# Mutating a minibinder against UTP6

The target is UTP6 from Pteriomorphia.

Target sequence: MAKESLEIWRLLLDFCVTCQSEKTEELFEKGICSHRQVALPLKEYYLQWLYLTKGVQKARTLFQRLIQTKPVSLQLFYEYIKIENAQATSKIKLLRRAYEDATMEFGNSSADLWLDFIRMEMTHPKGQPENVGTLHYRAIHQLDGELNQQFVTEFTLLQTGHDVNTLES

Starting binder: SLIEIFLRFLGMAARKLKRARRLAKKGGDPDEIIDVLMEAIEYAEKAEDVAEAIEEERERRRRR

Predicted complex (target, then binder):
């Protein structure tokens, strides 16, 4: 990992954000083009900063651009999903698209992603619980080994109301 | 040698970072502080490139 340059990048951008420098966006743009170990955390920071300073619509546009260029992390998708869930009325179509795009990239490497997608369909006011069967099928066919076993176990708990990620009784 | 080049770039980055901290303590011009921090990043990235080359050389020797 490029620990030294990442630390200086964080210091620079923290300083720019604090002093509200006109260069802040330009410097984020440079940072996300750096080596993978710098670019990944800075994409997350850039998305958060833009949301807080310029609102959700600007954040949506930025997110779409960020996921079109390597590197991309699963955490970037979760930061975006967090932003959408923070809206007064979260838009199911945007959430579903984000989960679909995330599973396209990470669906063979994260059981939790599939489970979170299923939970979204089950709990969102406009979610479609009838999609759960299809998501289950896709997950068991994309995950293998320990990840498949994790998914099957946690899905069973979810179906019986003993979801490990929610408080039960 | 690659080790000497690495240490030179790392030293340059450290000096720029120290200068940026001094400017910040004095309430210096934010744009100058930003420029000096960008220079520190450039040297740190060069040092990291050299460190990667050193590691690749060591891997080559260990396999031979």
């Amino acid at each position: 990992m490029a620990k030294e340059s990442l630390e200086i990048w964080r210091l620079l951008l923290d300083f720019c954000v604090t002093c509200q420098s006109e260069k802040t966006e330009e410097l984020f743009e440079k940072g996300i083009c750096s080596h993978r170990q710098v670019a990944l955390p800075l994409k997350e920071y850039y998305l958060q900063w833009l949301y807080l300073t310029k609102g959700v619509q600007k954040a949506r546009t930025l997110f779409q651009r960020l996921i079109q260029t390597k590197p991309v992390s699963l955490q970037l998708f979760y930061e975006y999903i967090k932003i959408e869930n923070a809206q007064a009325t979260s838009k199911i179509k945007l959430l579903r698209r984000a989960y679909e795009d995330a599973t396209m990239e990470f669906g063979n490497s994260s059981a939790d992603l599939w489970l979170d997608f299923i939970r979204m369909e089950m709990t969102h006011p406009k979610g479609q619980p009838e999609n759960v069967g299809t998501l289950h099928y896709r997950a068991i066919h994309q995950l293998d080994g320990e990840l498949n076993q994790q998914f099957v176990t946690e899905f069973t708990l979810l179906q019986t109301g003993h979801d490990v990620n929610t408080l039960e009784s | 040698s690659l080790i000497e080049i690495f240490l030179r770039f790392l030293g340059m980055a450290a000096r720029k970072l120290k200068r940026a901290r001094r400017l910040a303590k004095k309430g210096g011009d934010p744009d100058e502080i930003i420029d000096v921090l960008m220079e520190a990043i450039e040297y740190a990235e060069k040092a990291e490139d050299v460190a990667e080359a050193i590691e690749e050389e060591r891997e080559r020797r260990r396999r031979r």

All structures and binding effects here come from computation rather than experiment.

## 1. What does D31F/M38I do?

The binder's Asp31 grazes the target's Lys23, while Met38 packs against the target's Trp9, Leu12 and Leu27. The pair is predicted to be strongly deleterious, so the starting design remains the parent sequence. Phe31 finds target Cys19, but Ile38 keeps only Leu12, perhaps because a branched side chain lacks methionine's reach.

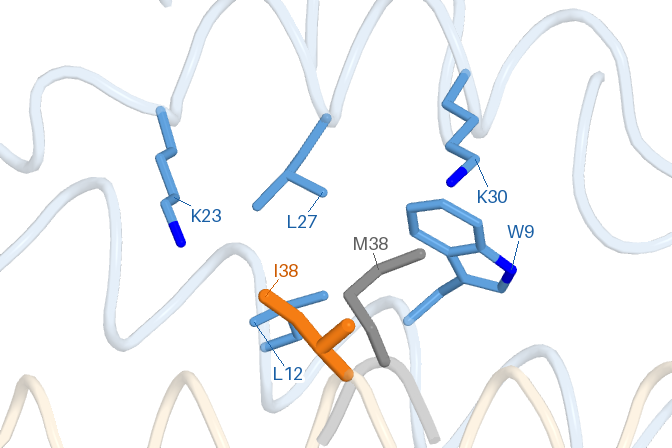
M38I near target Trp9, Leu12 and Leu27, with the old side chain gray, the new one orange and target residues blue. Only one of the repeated predictions is pictured each time, with dashes for its possible hydrogen bonds; the description keeps to bonds found in a majority of the models.

## 2. How does P30V/I34G/A40F fare?

On the binder's second helix, Pro30 touches the target's Phe15, Ile34 its Leu12, Phe15 and Cys16, and Ala40 its Ile8. The modelled interaction gets far weaker, with no reliable binding pose. Glycine probably leaves a hydrophobic gap, and phenylalanine may crowd Ile8.

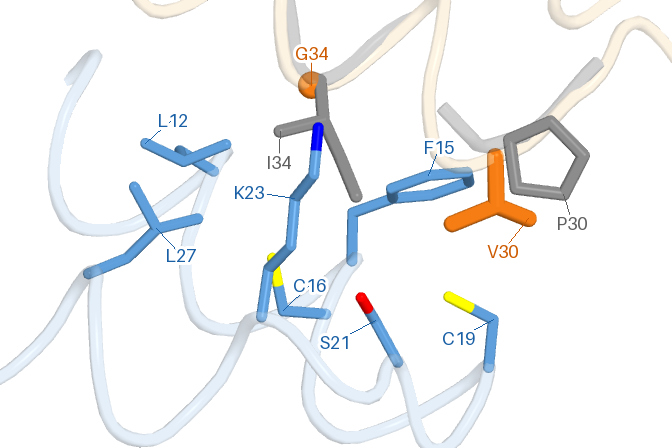
I34G and P30V, overlaid on the parent's pose, near target Leu12, Phe15 and Cys16.

## 3. What comes of A40L/E48V?

Ala40 sits against target Ile8; Glu48 touches target Ala2 and hydrogen-bonds to Ser5, including its backbone. The predicted effect is severely deleterious, and the binder's placement becomes uncertain. Valine's side chain cannot make those bonds, and leucine may be too large for position 40.

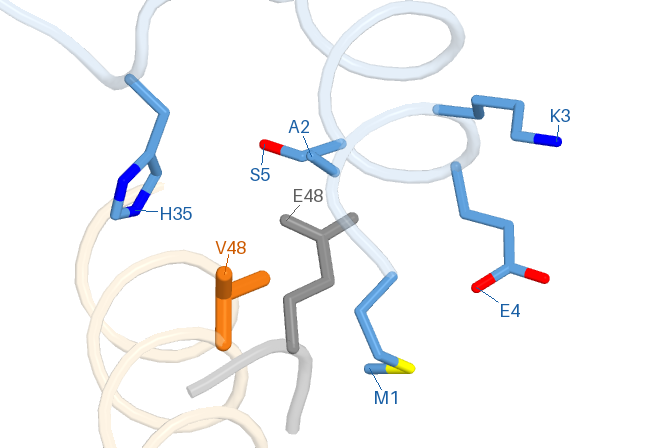
E48V near target Ala2 and Ser5.

## 4. What happens with L10W/I34H/L37F?

Leu10, on the first helix, has no stable target contact. Ile34 covers the target's Leu12, Phe15 and Cys16, and Leu37 also meets Leu12. Modelled binding weakens sharply. Trp10 reaches target Glu4 and Phe37 adds Leu11, but His34 shifts to Lys23 and Leu27, while binder Met38 loses Trp9 and Leu27. A polar ring may suit Ile34's hydrophobic site poorly.

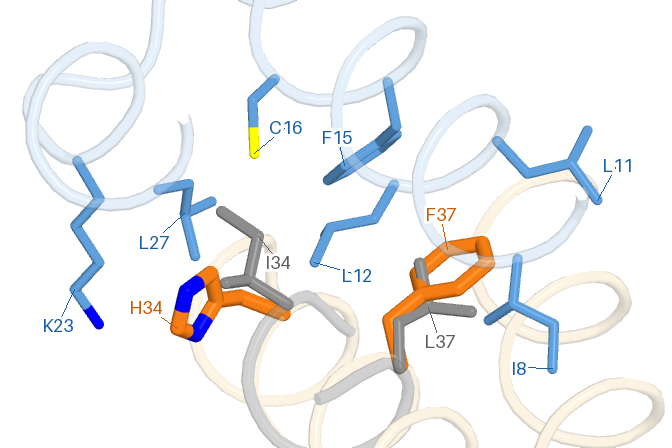
I34H and L37F near target Leu11, Leu12, Lys23 and Leu27.

## 5. What does L10K/P30V/I33T change?

Leu10 lacks a steady partner, while Pro30 and Ile33 both rest on target Phe15. The combination is predicted to be beneficial and becomes the parent sequence. Lys10 forms a salt bridge with target Glu4, Val30 adds Cys19, and Thr33 keeps Phe15. Binder Ala24 also reaches Phe15, and Asp31 takes over Asp35's salt bridge to target Lys23. The added charge pair and packing may both help.

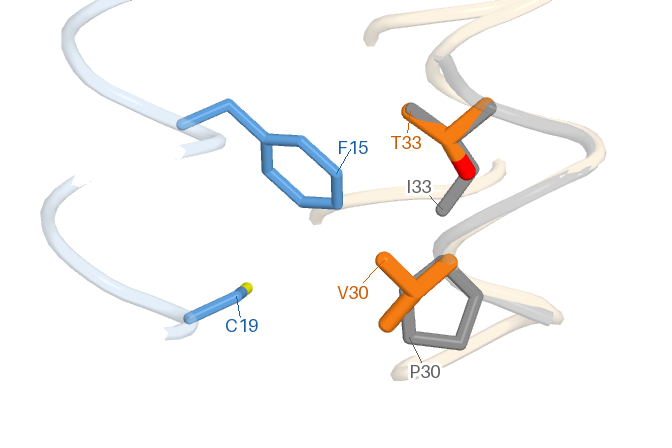
P30V and I33T beside target Phe15 and Cys19.

## 6. What is the effect of A40G/E45Q?

Ala40 contacts the target's Ile8, and Glu45 hydrogen-bonds to its Trp9. The modelled interaction gets weaker, so the parent sequence stands. Gly40 hardly reaches Ile8, and Gln45 bonds to target His35 instead. Losing alanine's methyl group may cost both packing and helix stability.

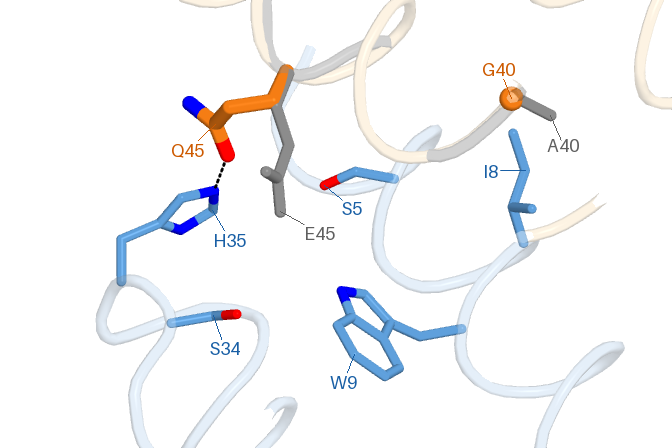
E45Q and A40G near target Ile8, Trp9 and His35.

## 7. How does I41M/D49L turn out?

Ile41 lies against the target's Ile8, Trp9 and Leu12; Asp49 just brushes its His35. The prediction is strongly deleterious. Met41 loses Leu12 and Leu49 has no lasting contact. Binder Ile34 also loses Leu12 and Met38 loses Trp9, suggesting that isoleucine's shape helps seat its neighbours.

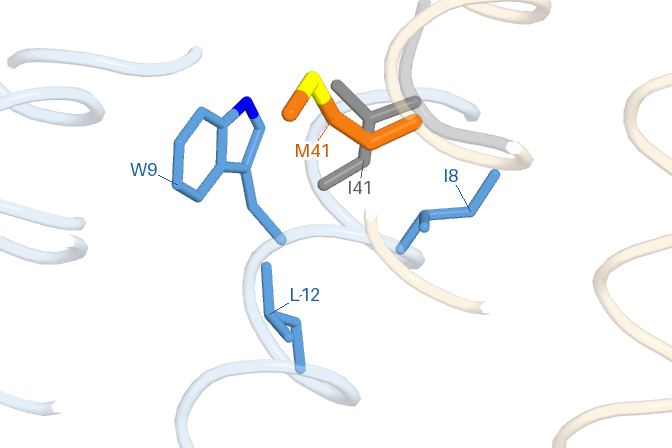
I41M beside target Ile8, Trp9 and Leu12.

## 8. What follows from T33W/M38E/I41M?

Thr33 touches target Phe15, while Met38 and Ile41 together cover target Ile8, Trp9, Leu12 and Leu27. The modelled interaction becomes much weaker, and no dependable pose emerges. Burying glutamate's charge in this hydrophobic patch is a likely cost, though the other mutations may contribute.

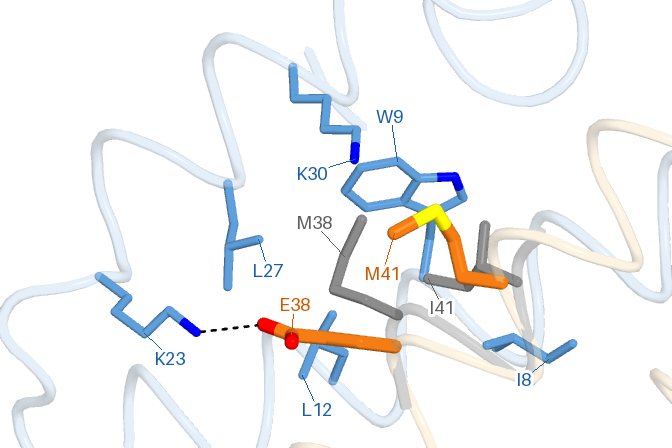
I41M and M38E near target Ile8, Trp9, Leu12 and Leu27.

## 9. What about R21M/D31N/L37Q?

Arg21 skims the target's Leu11, Asp31 pairs with its Lys23, and Leu37 packs against its Leu12. Together the mutations are predicted to be highly deleterious. Met21 makes no steady contact, and uncharged Asn31 gives up the salt bridge. Gln37 still meets Leu12, but its amide probably suits that nonpolar surface poorly.

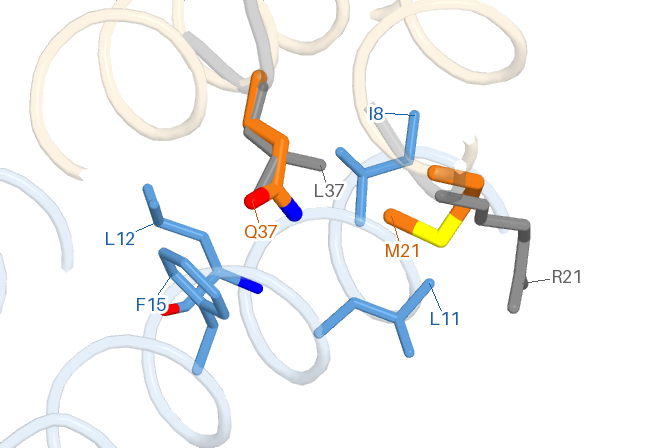
L37Q and R21M near target Leu11 and Leu12.

## 10. What does A44G/E45K do?

Ala44 rests on the target's Ser5, and Glu45 bonds to its Trp9. Predicted binding falls steeply. Neither new residue holds a target contact, and binder Glu48 loses Ala2 and its bond to Ser5's backbone. Glycine's flexibility and the charge reversal may loosen this end of the interface.

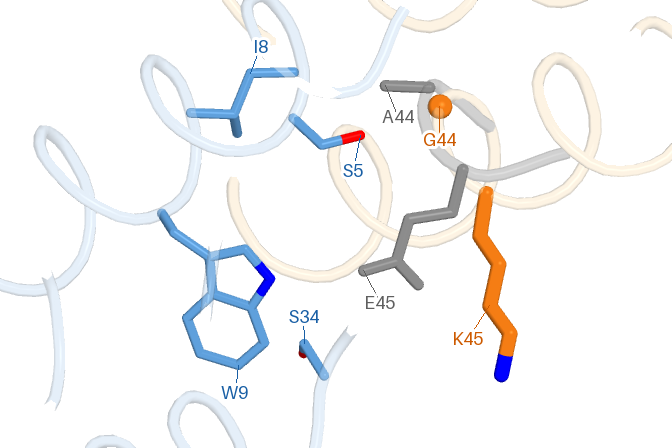
E45K and A44G near target Ser5 and Trp9.

## 11. How does V30F/I41V/A44V compare?

Val30 touches the target's Phe15 and Cys19, Ile41 its Ile8, Trp9 and Leu12, and Ala44 its Ser5. The modelled interaction is far weaker. Phe30 keeps both partners, Val41 loses Leu12, and Val44 adds Glu4 and Ile8. Extra bulk at 30 or 44 may fit badly, but the contacts do not settle the cause.

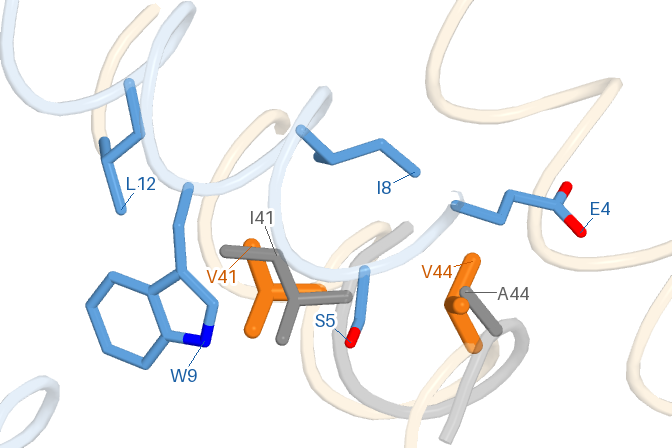
I41V and A44V near target Glu4, Ser5, Ile8 and Leu12.

## 12. What results from I3E/E48N?

Ile3 has no stable target contact; Glu48 touches the target's Met1 and Ala2 and hydrogen-bonds to Ser5. The pair is predicted to be neutral and is not carried forward. Glu3 finds no partner, while Asn48 bonds to Ser5 and Met1's backbone. Hydrogen bonding seems to matter more than charge at 48.

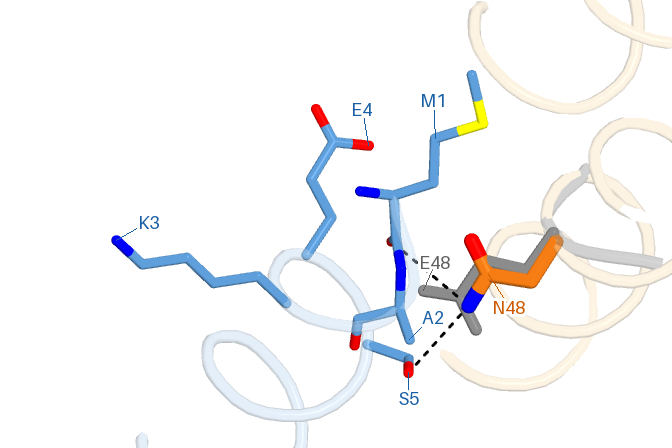
E48N beside target Met1 and Ser5.

## 13. What happens with V30P/D49K?

Val30 contacts the target's Phe15 and Cys19, and Asp49 grazes its His35. The predicted effect is neutral, leaving the parent sequence unchanged. Pro30 keeps only Phe15, Lys49 has no steady partner, and binder Asp35 regains its bridge to Lys23. Valine was therefore probably not the main source of trial 5's gain.

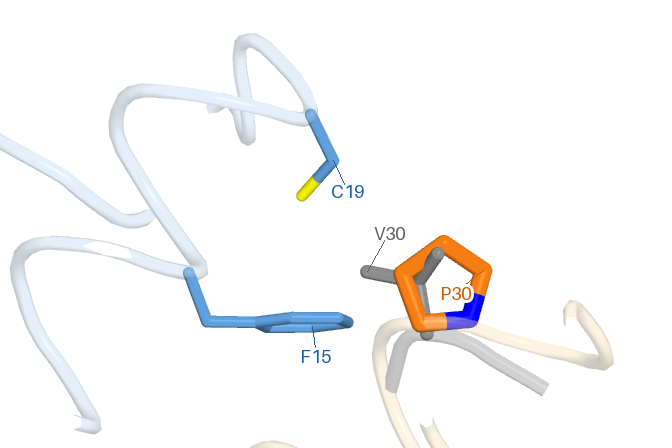
V30P near target Phe15 and Cys19.

## 14. What comes of A24T/D31Q/I41L?

Ala24 sits on the target's Phe15, Asp31 bridges to its Lys23, and Ile41 meets its Ile8, Trp9 and Leu12. The set is predicted to be severely deleterious. Thr24 and Gln31 scarcely reach their partners, and Leu41 loses Leu12. As with Met41, binder Ile34 and Met38 also shed contacts, so hydrophobicity alone seems insufficient at 41.

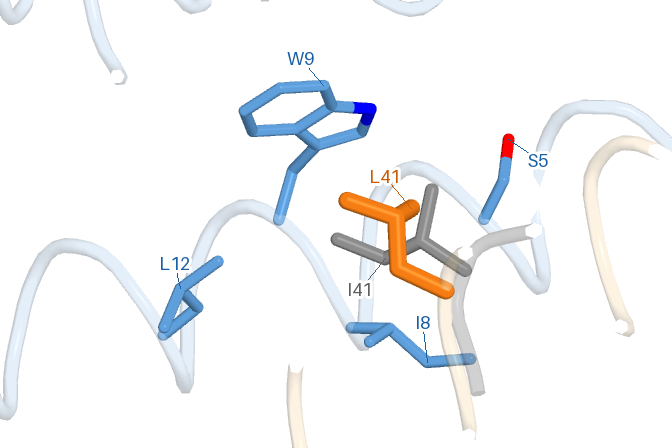
I41L beside target Ile8, Trp9 and Leu12.

## 15. How does M38E/E45P fare?

Met38 packs against the target's Trp9, Leu12 and Leu27, and Glu45 bonds to that same tryptophan. The modelled interaction gets far weaker, with no trustworthy pose. Glutamate again puts charge against a hydrophobic patch, and a mid-helix proline probably disrupts the backbone.

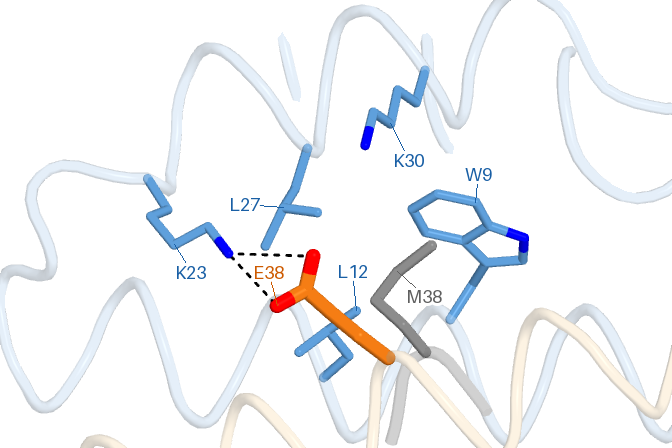
M38E near target Trp9, Leu12 and Leu27.

## 16. What does L17W/V30Y change?

Leu17 contacts the target's Ile8, and Val30 its Phe15 and Cys19. A strongly deleterious effect is predicted. Trp17 adds target Glu7 and Leu11, and Tyr30 keeps both partners, but binder Met38 loses Trp9 and the Lys23 bridge passes from Asp31 to Asp35. The large rings may push the binder out of position.

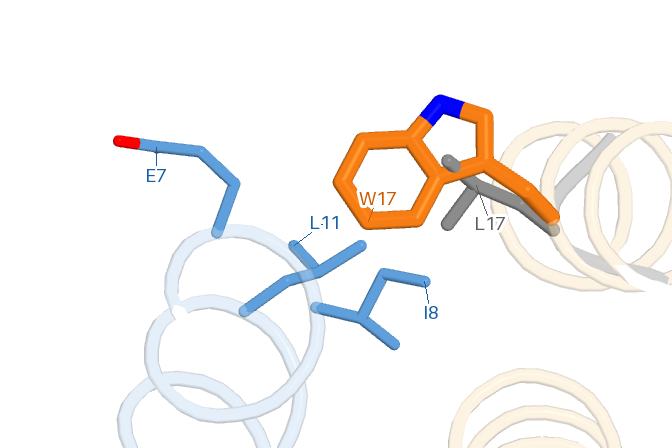
L17W beside target Glu7, Ile8 and Leu11.

## 17. What is the effect of D31S/A44M/E48P?

Asp31 pairs with target Lys23, Ala44 touches Ser5, and Glu48 bonds to Ser5 while contacting Met1 and Ala2. Modelled binding becomes much weaker. Ser31 loses the bridge, Met44 adds target Glu4, and Pro48 only brushes Met1. Proline cannot replace the hydrogen bonds and probably distorts the helix.

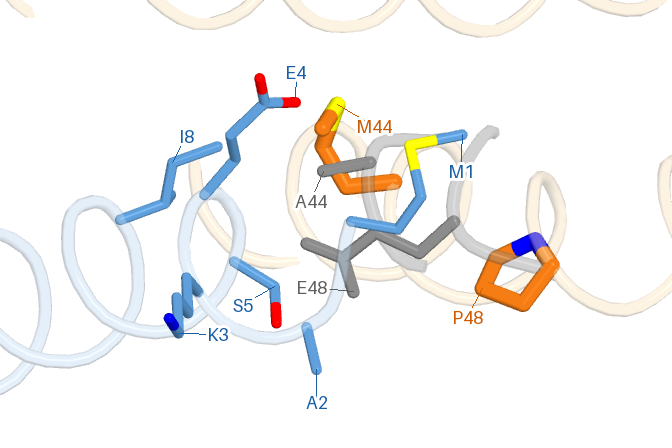
A44M and E48P near target Met1, Glu4 and Ser5.

## 18. How does L37F/R63L turn out?

Leu37 packs against target Leu12, while Arg63 has no steady target contact. The modelled interaction gets stronger, and both mutations enter the parent sequence. Phe37 spans the target's Leu11, Leu12 and Phe15, and binder Ile34 adds Lys23 and Leu27, although Ile41 loses Leu12 and Glu45 its bond to Trp9. Leu63 has no partner, so the ring's wider coverage is the likelier cause. Trial 4's loss may thus reflect Phe37's companion mutations.

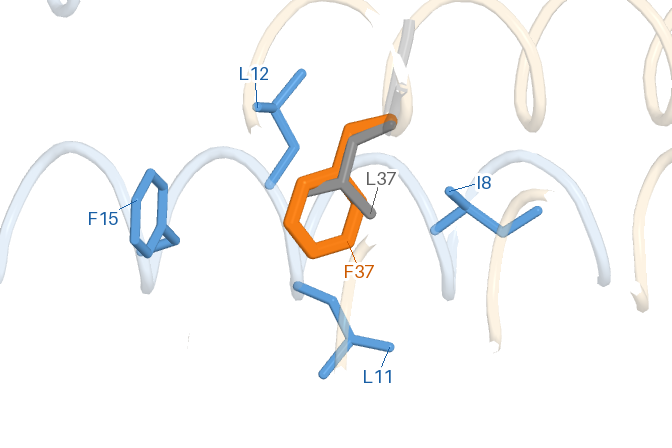
L37F beside target Leu11, Leu12 and Phe15.

## 19. What does A40G/I41Q/E45F do?

Ala40 touches the target's Ile8, Ile41 its Ile8 and Trp9, and Glu45 lightly brushes its Ser5, Trp9 and Ser34. The combination is predicted to be highly deleterious, and the pose becomes unreliable. Glycine and polar glutamine probably strip hydrophobic cover from Ile8 and Trp9.

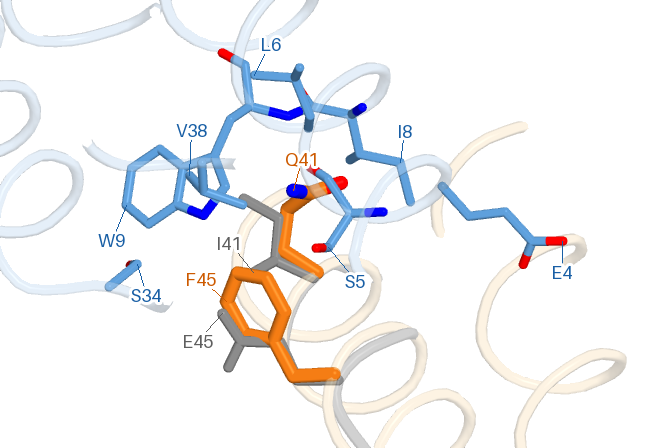
I41Q and E45F, overlaid on the parent's pose, near target Ser5, Ile8 and Trp9.

## What does this target want from a binder?

The best predicted design comes from trial 18 and carries L10K/P30V/I33T/L37F/R63L.

Final binder: SLIEIFLRFKGMAARKLKRARRLAKKGGDVDETIDVFMEAIEYAEKAEDVAEAIEEERERRRLR

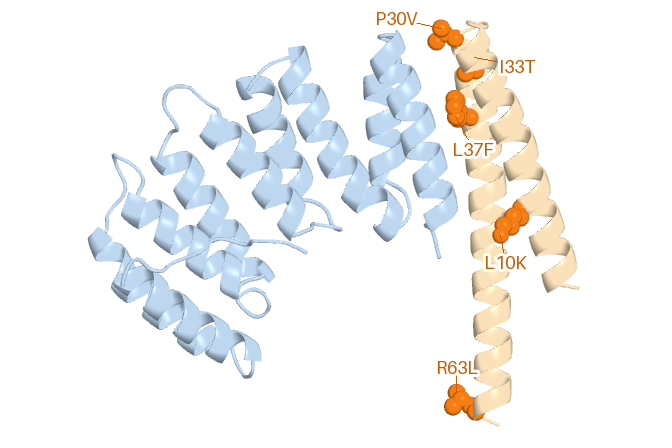
The final complex, with the target pale blue, the binder pale orange and side chains that differ from the start as orange spheres.

The predictions favor hydrophobic cover over the target's Ile8, Trp9, Leu11, Leu12 and Phe15. The binder's second helix supplies most of it through Ile34, aromatic Phe37, long and flexible Met38, and branched Ile41, with Leu17 assisting from the first helix. They favor alanine at binder positions 24, 40 and 44, and compact side chains at 30 and 33.

Around this core, they favor a positive charge at 10 for target Glu4, a negative one at 31 for target Lys23, and glutamate or asparagine at 48 to hydrogen-bond with target Ser5.

They disfavor polar or charged residues at 34, 37, 38 and 41, glycine or proline from 34 to 48, and added bulk at 17, 30, 33, 40 and 44. Because every trial combines mutations, each single-position preference remains an inference.